Interviewer: The target is a DUF2441 domain-containing protein from Comamonas: MMNLFHVAPIPLGVGSVIEPGNWGRLMRFNDQQSFVVRRERIFEEVRAAHYPGKPSRMNCIFCLVFSSDAAAYRDEFGPRNIIYEVEATRESAPVHIAPIALVPSEEVSGLVQAAHNYWSFSLVDHAKASGTDQQPHLVSNVVTKTMAASVPETLLGCSVRVVSRFDELER

The starting minibinder is: EVDLDKETDELSLDEQIRLARRLWSSVSRRHRRRGVRSHARSVRRAARRRGDAFFLLLASLASAFF

Co-folded model of the target and the binder:
């Protein structure tokens, strides 16, 4: 089972289990009129209606595919944050991997379309569009450009176990 | 290695991770770092405009509250 990376500000021992849903709990206590809460509500409404097999952002673990991306997040959120190498506790859990920049970080028109772009993102379609298969019609030009300027995030619909502390303090 | 005749949701977690690593392998670490910084700064700006700095801090703290 391949490992992913999760950034958190609290010391955890190897073998610790992290339950999904922290982001959702924070959204419930946040200002309900804020852009971030309104965005997450629309993203969840679109997911529930059109992509029900995808994990809910309100009940998942957010992970990064590359340790260097996790290091960049740790650097931006401050020195208390620790990079954990984690593994999913279930192989068959819902999963979604998509460019993080498909999630608007500030007010935009067309949040419903942004949610569709995010939930419909397909690794296979993009691999076919860019590889030796050369099937570019399978993907949107806008989404492809967003992917190339972004990093992949992974949503896991299950708990994760801490495998190690992946610390790049010397960098 | 990864069967591209399958739909993405038919792939195992490990197959999806391998495919994601392949897709982003051509994007430099420096380029990806820039994207992360831009996204994180936008989130912090949005939180500060609404007085949400406490919840942004908690988002970075949230993994231990289970």
């Amino acid at each position: 089972m391949m490992n992913l990376f999760h950034v958190a500000p609290i010391p955890l021992g190897v073998g610790s289990v992290i339950e999904p849903g922290n982001w959702g709990r924070l959204m419930r206590f946040n200002d309900q009129q804020s852009f971030v809460v309104r965005r997450e509500r629309i993203f969840e409404e679109v997911r529930a209606a059109h992509y029900p097999g995808k994990p809910s952002r309100m009940n998942c673990i957010f992970c990064l595919v590359f340790s260097s991306d996790a290091a960049a997040y740790r650097d931006e959120f401050g020195p208390r944050n620790i990079i954990y190498e984690v593994e999913a506790t279930r192989e068959s859990a819902p999963v979604h991997i998509a460019p993080i920049a498909l999630v608007p970080s500030e007010e935009v028109s067309g949040l419903v379309q942004a949610a569709h772009n995010y939930w419909s993102f397909s690794l296979v379609d993009h691999a076919k569009a860019s590889g030796t298969d050369q099937q570019p019609h399978l993907v949107s030009n806008v989404v492809t450009k967003t992917m190339a300027a972004s990093v992949p995030e992974t949503l896991l619909g299950c708990s994760v176990r801490v495998v190690s502390r992946f610390d790049e303090l010397e960098r | 290695e990864v069967d591209l005749d399958k739909e993405t949701d038919e792939l195992s977690l490990d197959e999806q991770i391998r495919l994601a690593r392949r897709l982003w392998s051509s994007v430099s670490r420096r380029h990806r770092r820039r994207g992360v910084r831009s996204h994180a700064r936008s989130v912090r700006r949005a939180a500060r405009r609404r007085g949400d700095a406490f919840f942004l801090l908690l988002a970075s703290l949230a993994s231990a509250f289970f």

Designer: Every structure here is predicted, and every outcome comes from comparing modelled interfaces rather than from measurement.

Interviewer: What do the binder mutations L19I and S60F do?

Designer: The design ranks about the same, so the start remains the running best. Binder Ile19 keeps target Leu123 but loses Val124 and Ala127, while the new phenylalanine reaches target Pro9. These shifts may offset each other.

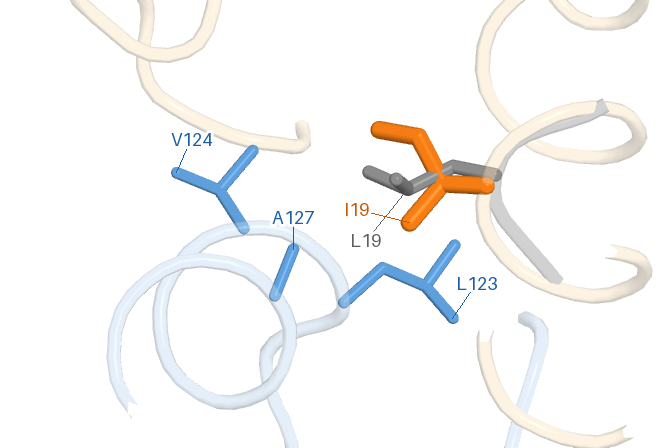
L19I, with the old side chain gray, the new one orange, and target Leu123, Val124 and Ala127 blue. Here and below, any dashes link polar atoms that lie close in one sampled model; the description keeps to bonds found in a majority of the models.

Interviewer: What about R21M, R33K and A64P?

Designer: The predicted effect is neutral, so none is kept. Methionine preserves the arginine's packing against target Val65 and Phe66 but loses Met2. The lysine rests on target Ala72, and the proline makes only glancing contacts.

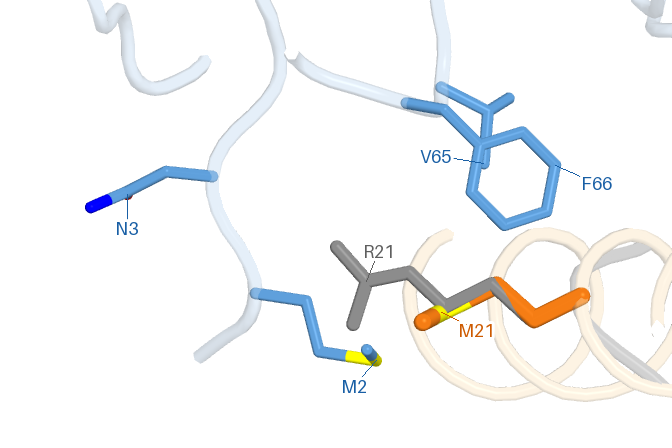
R21M beside target Met2, Val65 and Phe66.

Interviewer: And R29A, H39E, R50E and S63G?

Designer: The ranking hardly moves, and the running best stands. Binder Glu39 stays against target Ile100 but lacks the histidine's hydrogen bond to Tyr73. Binder Ala29 loosens contact with target Ser68, binder Glu50 meets target Ser34, and the glycine is peripheral.

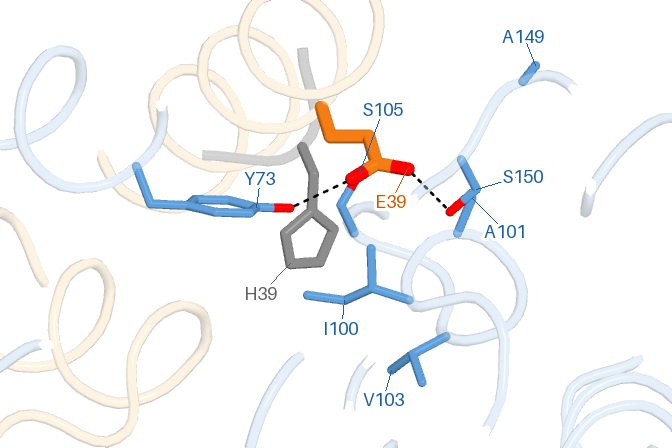
H39E near target Tyr73, Ile100 and Ser105.

Interviewer: How do E7D, I17D and A62R fare?

Designer: The modelled interaction is about as strong, and they are set aside. Binder Asp17 loses hydrophobic contact with target Leu4, while position 7 remains marginal. The arginine forms a salt bridge with target Glu153 but lies near positively charged Arg57, which may cancel the benefit.

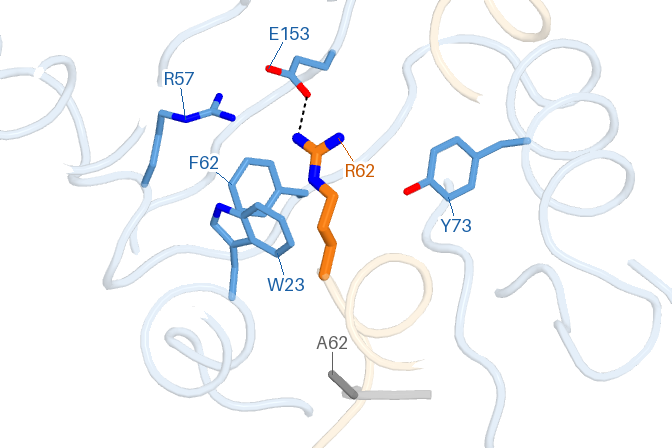
A62R near target Trp23, Arg57 and Glu153, with the old binder overlaid on the new pose.

Interviewer: What happens with D9E and H39K?

Designer: This design is predicted to bind better and becomes the running best. The longer loop glutamate forms a salt bridge with target Lys54, where aspartate had no stable partner. In helix 2, lysine trades the bond to target Tyr73 for hydrogen bonds to Ser105 and the backbone of Ile100 and Val103. Its amino group suits such oxygen acceptors, though either mutation could explain the gain.

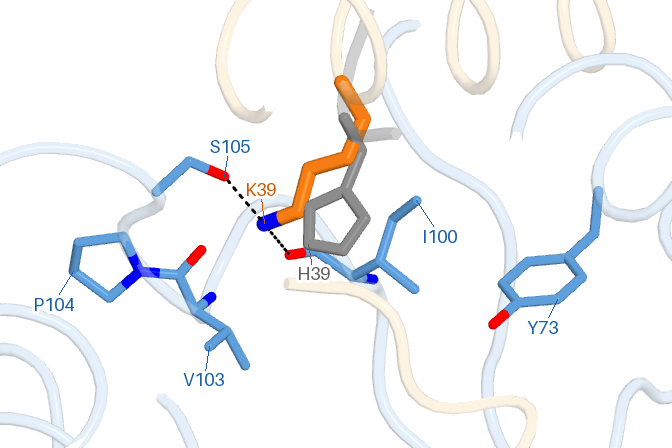
H39K among target Tyr73, Ile100, Val103 and Ser105.

Interviewer: And L11I, L13F and A46I?

Designer: The design ranks worse and is dropped. In helix 1, phenylalanine retains target Val95 and Leu156 and adds Met1 and Leu4, while both isoleucines only graze the target. The contacts don't explain the decline.

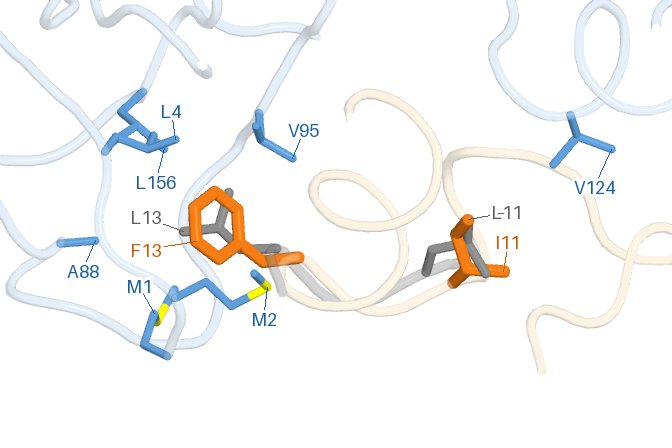
L13F and L11I with target Met1, Leu4, Val95, Val124 and Leu156.

Interviewer: What of S42N, L58Y and F66L?

Designer: Predicted binding is similar, so the running best stays. Asparagine gives up the serine's hydrogen bond to target Glu106, and tyrosine adds contact with target Asn30. The terminal leucine keeps target Trp23 but loses Val36.

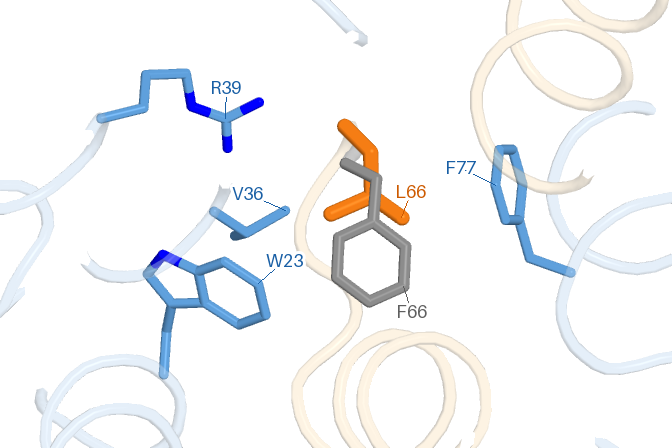
F66L beside target Trp23, Val36 and Arg39.

Interviewer: How about I17V and G35I?

Designer: The design ranks level, and neither carries forward. The smaller valine still reaches target Met2 and Leu4. Isoleucine adds packing on target Ala149, Ser150 and Val151, without evident benefit.

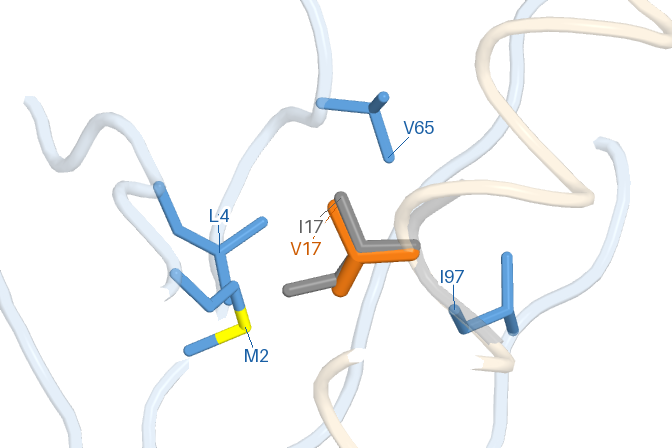
I17V next to target Met2 and Leu4.

Interviewer: What do R21Q, V36I and R50E do?

Designer: The modelled interaction gets stronger, making this the running best. In helix 2, isoleucine keeps the valine's contacts with target Ala72, Glu76 and Val151 and adds Asp69, perhaps filling the space better. Glutamate, replacing an unengaged arginine, packs against target Phe35 and hydrogen-bonds to its backbone. Glutamine retains only target Phe66. No mutation can be credited alone.

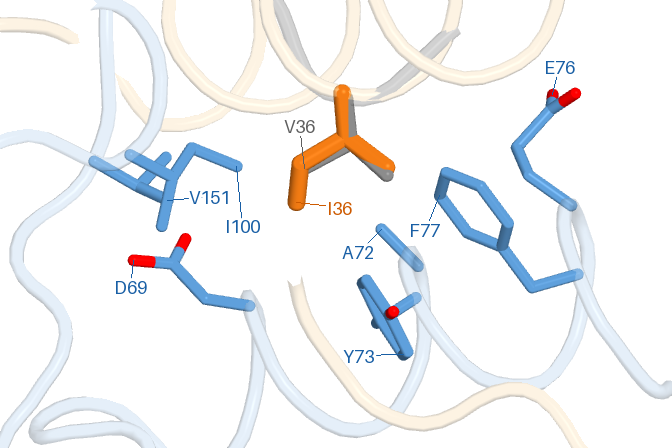
V36I among target Asp69, Ala72, Glu76 and Val151.

Interviewer: And S42H, R45D, R49F and F54Y?

Designer: The predicted effect is negative, so they are discarded. R45D removes a salt bridge to target Glu106 and brings negative charge toward that acidic loop, a plausible cause. The histidine still hydrogen-bonds to Glu106, while the phenylalanine and tyrosine make little or no contact.

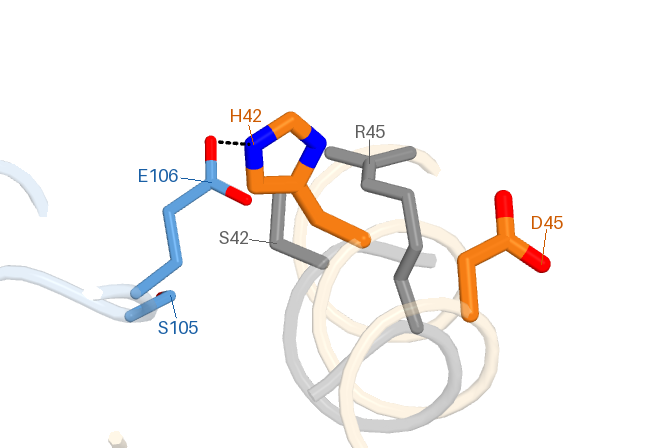
S42H and R45D near target Ser105 and Glu106.

Interviewer: What about I36M, S42G and A64Y?

Designer: The ranking is essentially unchanged, as is the running best. Methionine keeps target Ala72 but shifts toward Tyr73 and Ile100. Glycine loses the bond to target Glu106, possibly balanced by the tyrosine's new packing on target Phe62, Cys63 and Leu64.

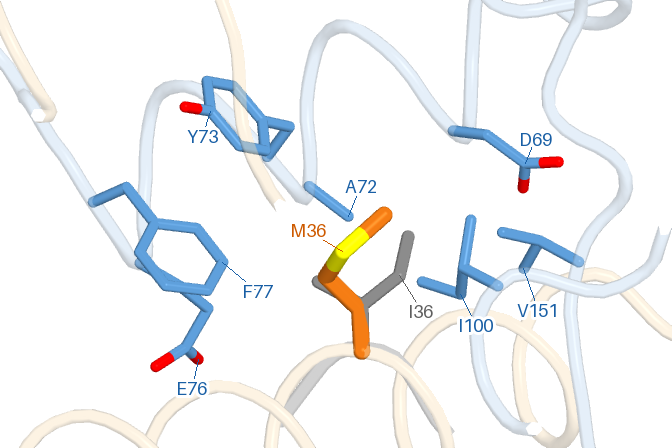
I36M among target Ala72, Tyr73, Ile100 and Val151.

Interviewer: How do T8E, I36V, E50S and L61F fare?

Designer: The design is predicted to bind worse and is not kept. Valine loses target Asp69, serine loses target Phe35, and binder Glu8 takes over the salt bridge to target Lys54 from binder Glu9. The phenylalanine's new contacts with target Pro9 and Leu26 apparently cannot compensate.

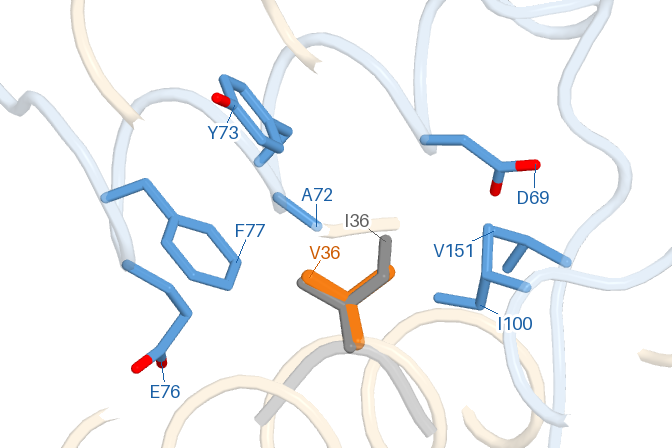
I36V among target Asp69, Ala72, Glu76 and Val151.

Interviewer: And A46S, D52N, F55M and F65P?

Designer: The predicted effect is positive, giving a new running best. Two previously unengaged positions now reach the target, which may explain it: the loop asparagine hydrogen-bonds to target Asn30, and the helix 3 methionine packs against target Asn30 and Val36. Serine preserves contact with target Glu106, and proline with target Trp23 and Phe62.

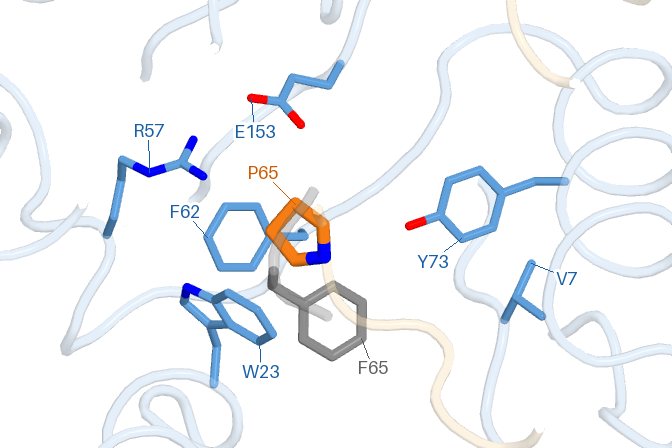
F65P beside target Trp23 and Phe62.

Interviewer: What happens with R18Y, L23Q, K39A and R44K?

Designer: The modelled interaction gets far weaker, and all are rejected. Alanine cannot make the lysine's hydrogen bonds to target Ile100, Val103 and Ser105. Polar glutamine bonds to target His126 but loses hydrophobic Leu123 and Met147. Both are likely contributors, though neither is isolated. The tyrosine largely leaves target Met2, while binder Lys44 gains a salt bridge to target Glu76.

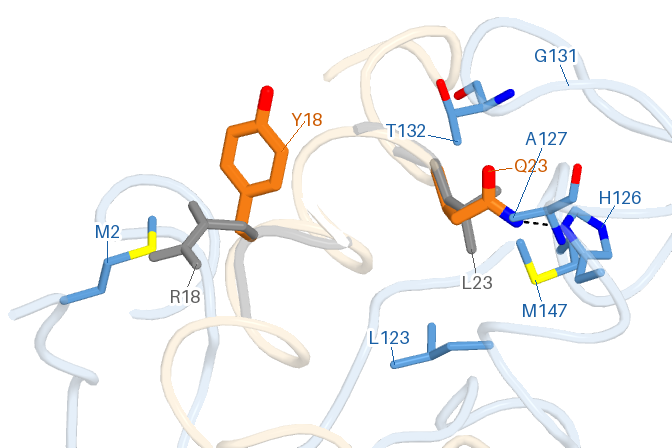
L23Q and R18Y with target Met2, Leu123, His126 and Met147.

Interviewer: What of W24A and S60R?

Designer: The design ranks about equally, leaving the running best in place. The tryptophan lies against target Phe66, Pro99, Phe121, Met147, Val151 and Pro152, and alanine keeps only Pro152. The arginine merely brushes the target. Nearby helix 1 residues gain some packing, but the contacts don't clearly explain this tolerance.

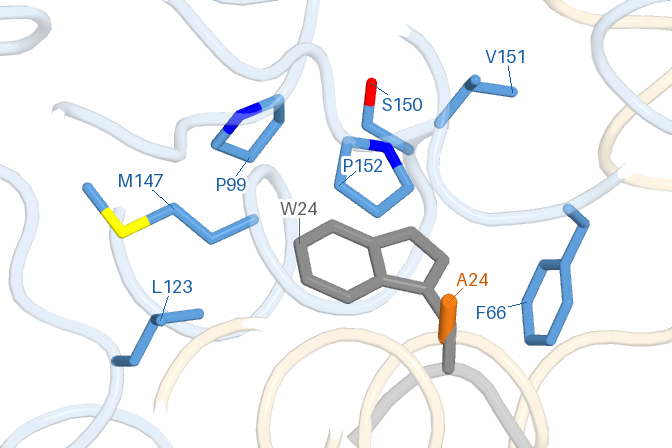
W24A among target Phe66, Pro99, Met147 and Pro152.

Interviewer: And T8D and H31D?

Designer: The predicted effect is negligible, and neither is kept. Binder Asp8 preserves the threonine's hydrogen bonds to target Ser122 and the backbone of Leu123 and Val124, probably because both can accept bonds at the start of a helix. Position 31 loses only a faint contact.

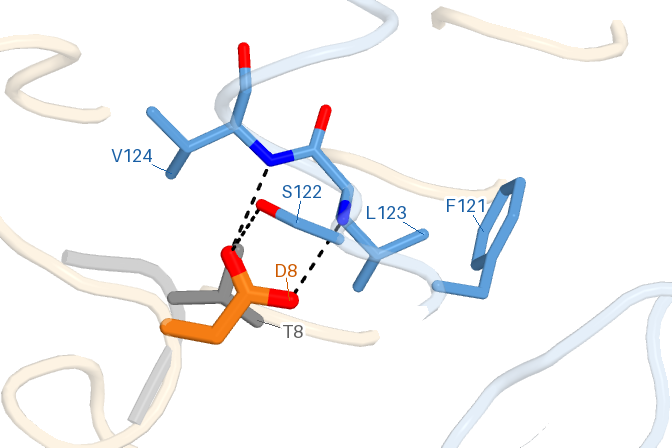
T8D beside target Ser122, Leu123 and Val124.

Interviewer: Which design is best overall?

Designer: The one carrying D9E, R21Q, V36I, H39K, A46S, R50E, D52N, F55M and F65P. It ranks far better than the start, with a confidently predicted interface: EVDLDKETEELSLDEQIRLAQRLWSSVSRRHRRRGIRSKARSVRRSARREGNAFMLLLASLASAPF

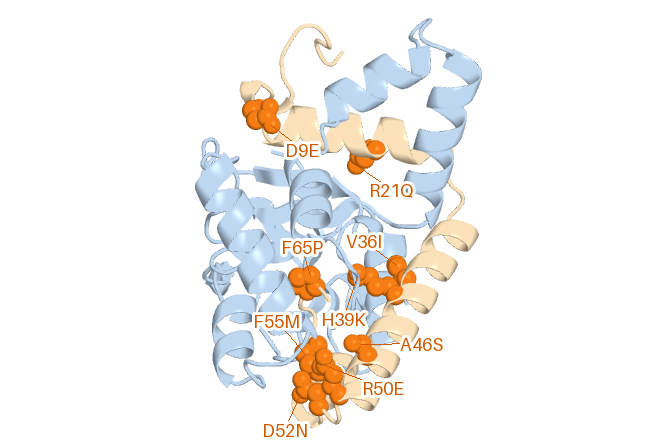
The final complex, with the target pale blue, the binder pale orange and side chains that differ from the start as orange spheres.

Interviewer: What does this target want from a binder?

Designer: The predictions favor hydrophobic side chains along helix 1, with binder Leu19 and Leu23 against the target helix around Leu123. In helix 2, they favor isoleucine at 36, lysine at 39 to donate hydrogen bonds, and arginines facing target Asp69, Glu76 and Glu106. Farther out, they favor glutamate at 9 for target Lys54, and asparagine at 52 and methionine at 55 near target Asn30.

Changes to avoid include alanine at 39, glutamine at 23 and an acid at 45, though each appears only alongside other mutations. Bulk alone is a poor guide: binder Phe13 adds contacts in a design that ranks worse, while removing binder Trp24 is tolerated.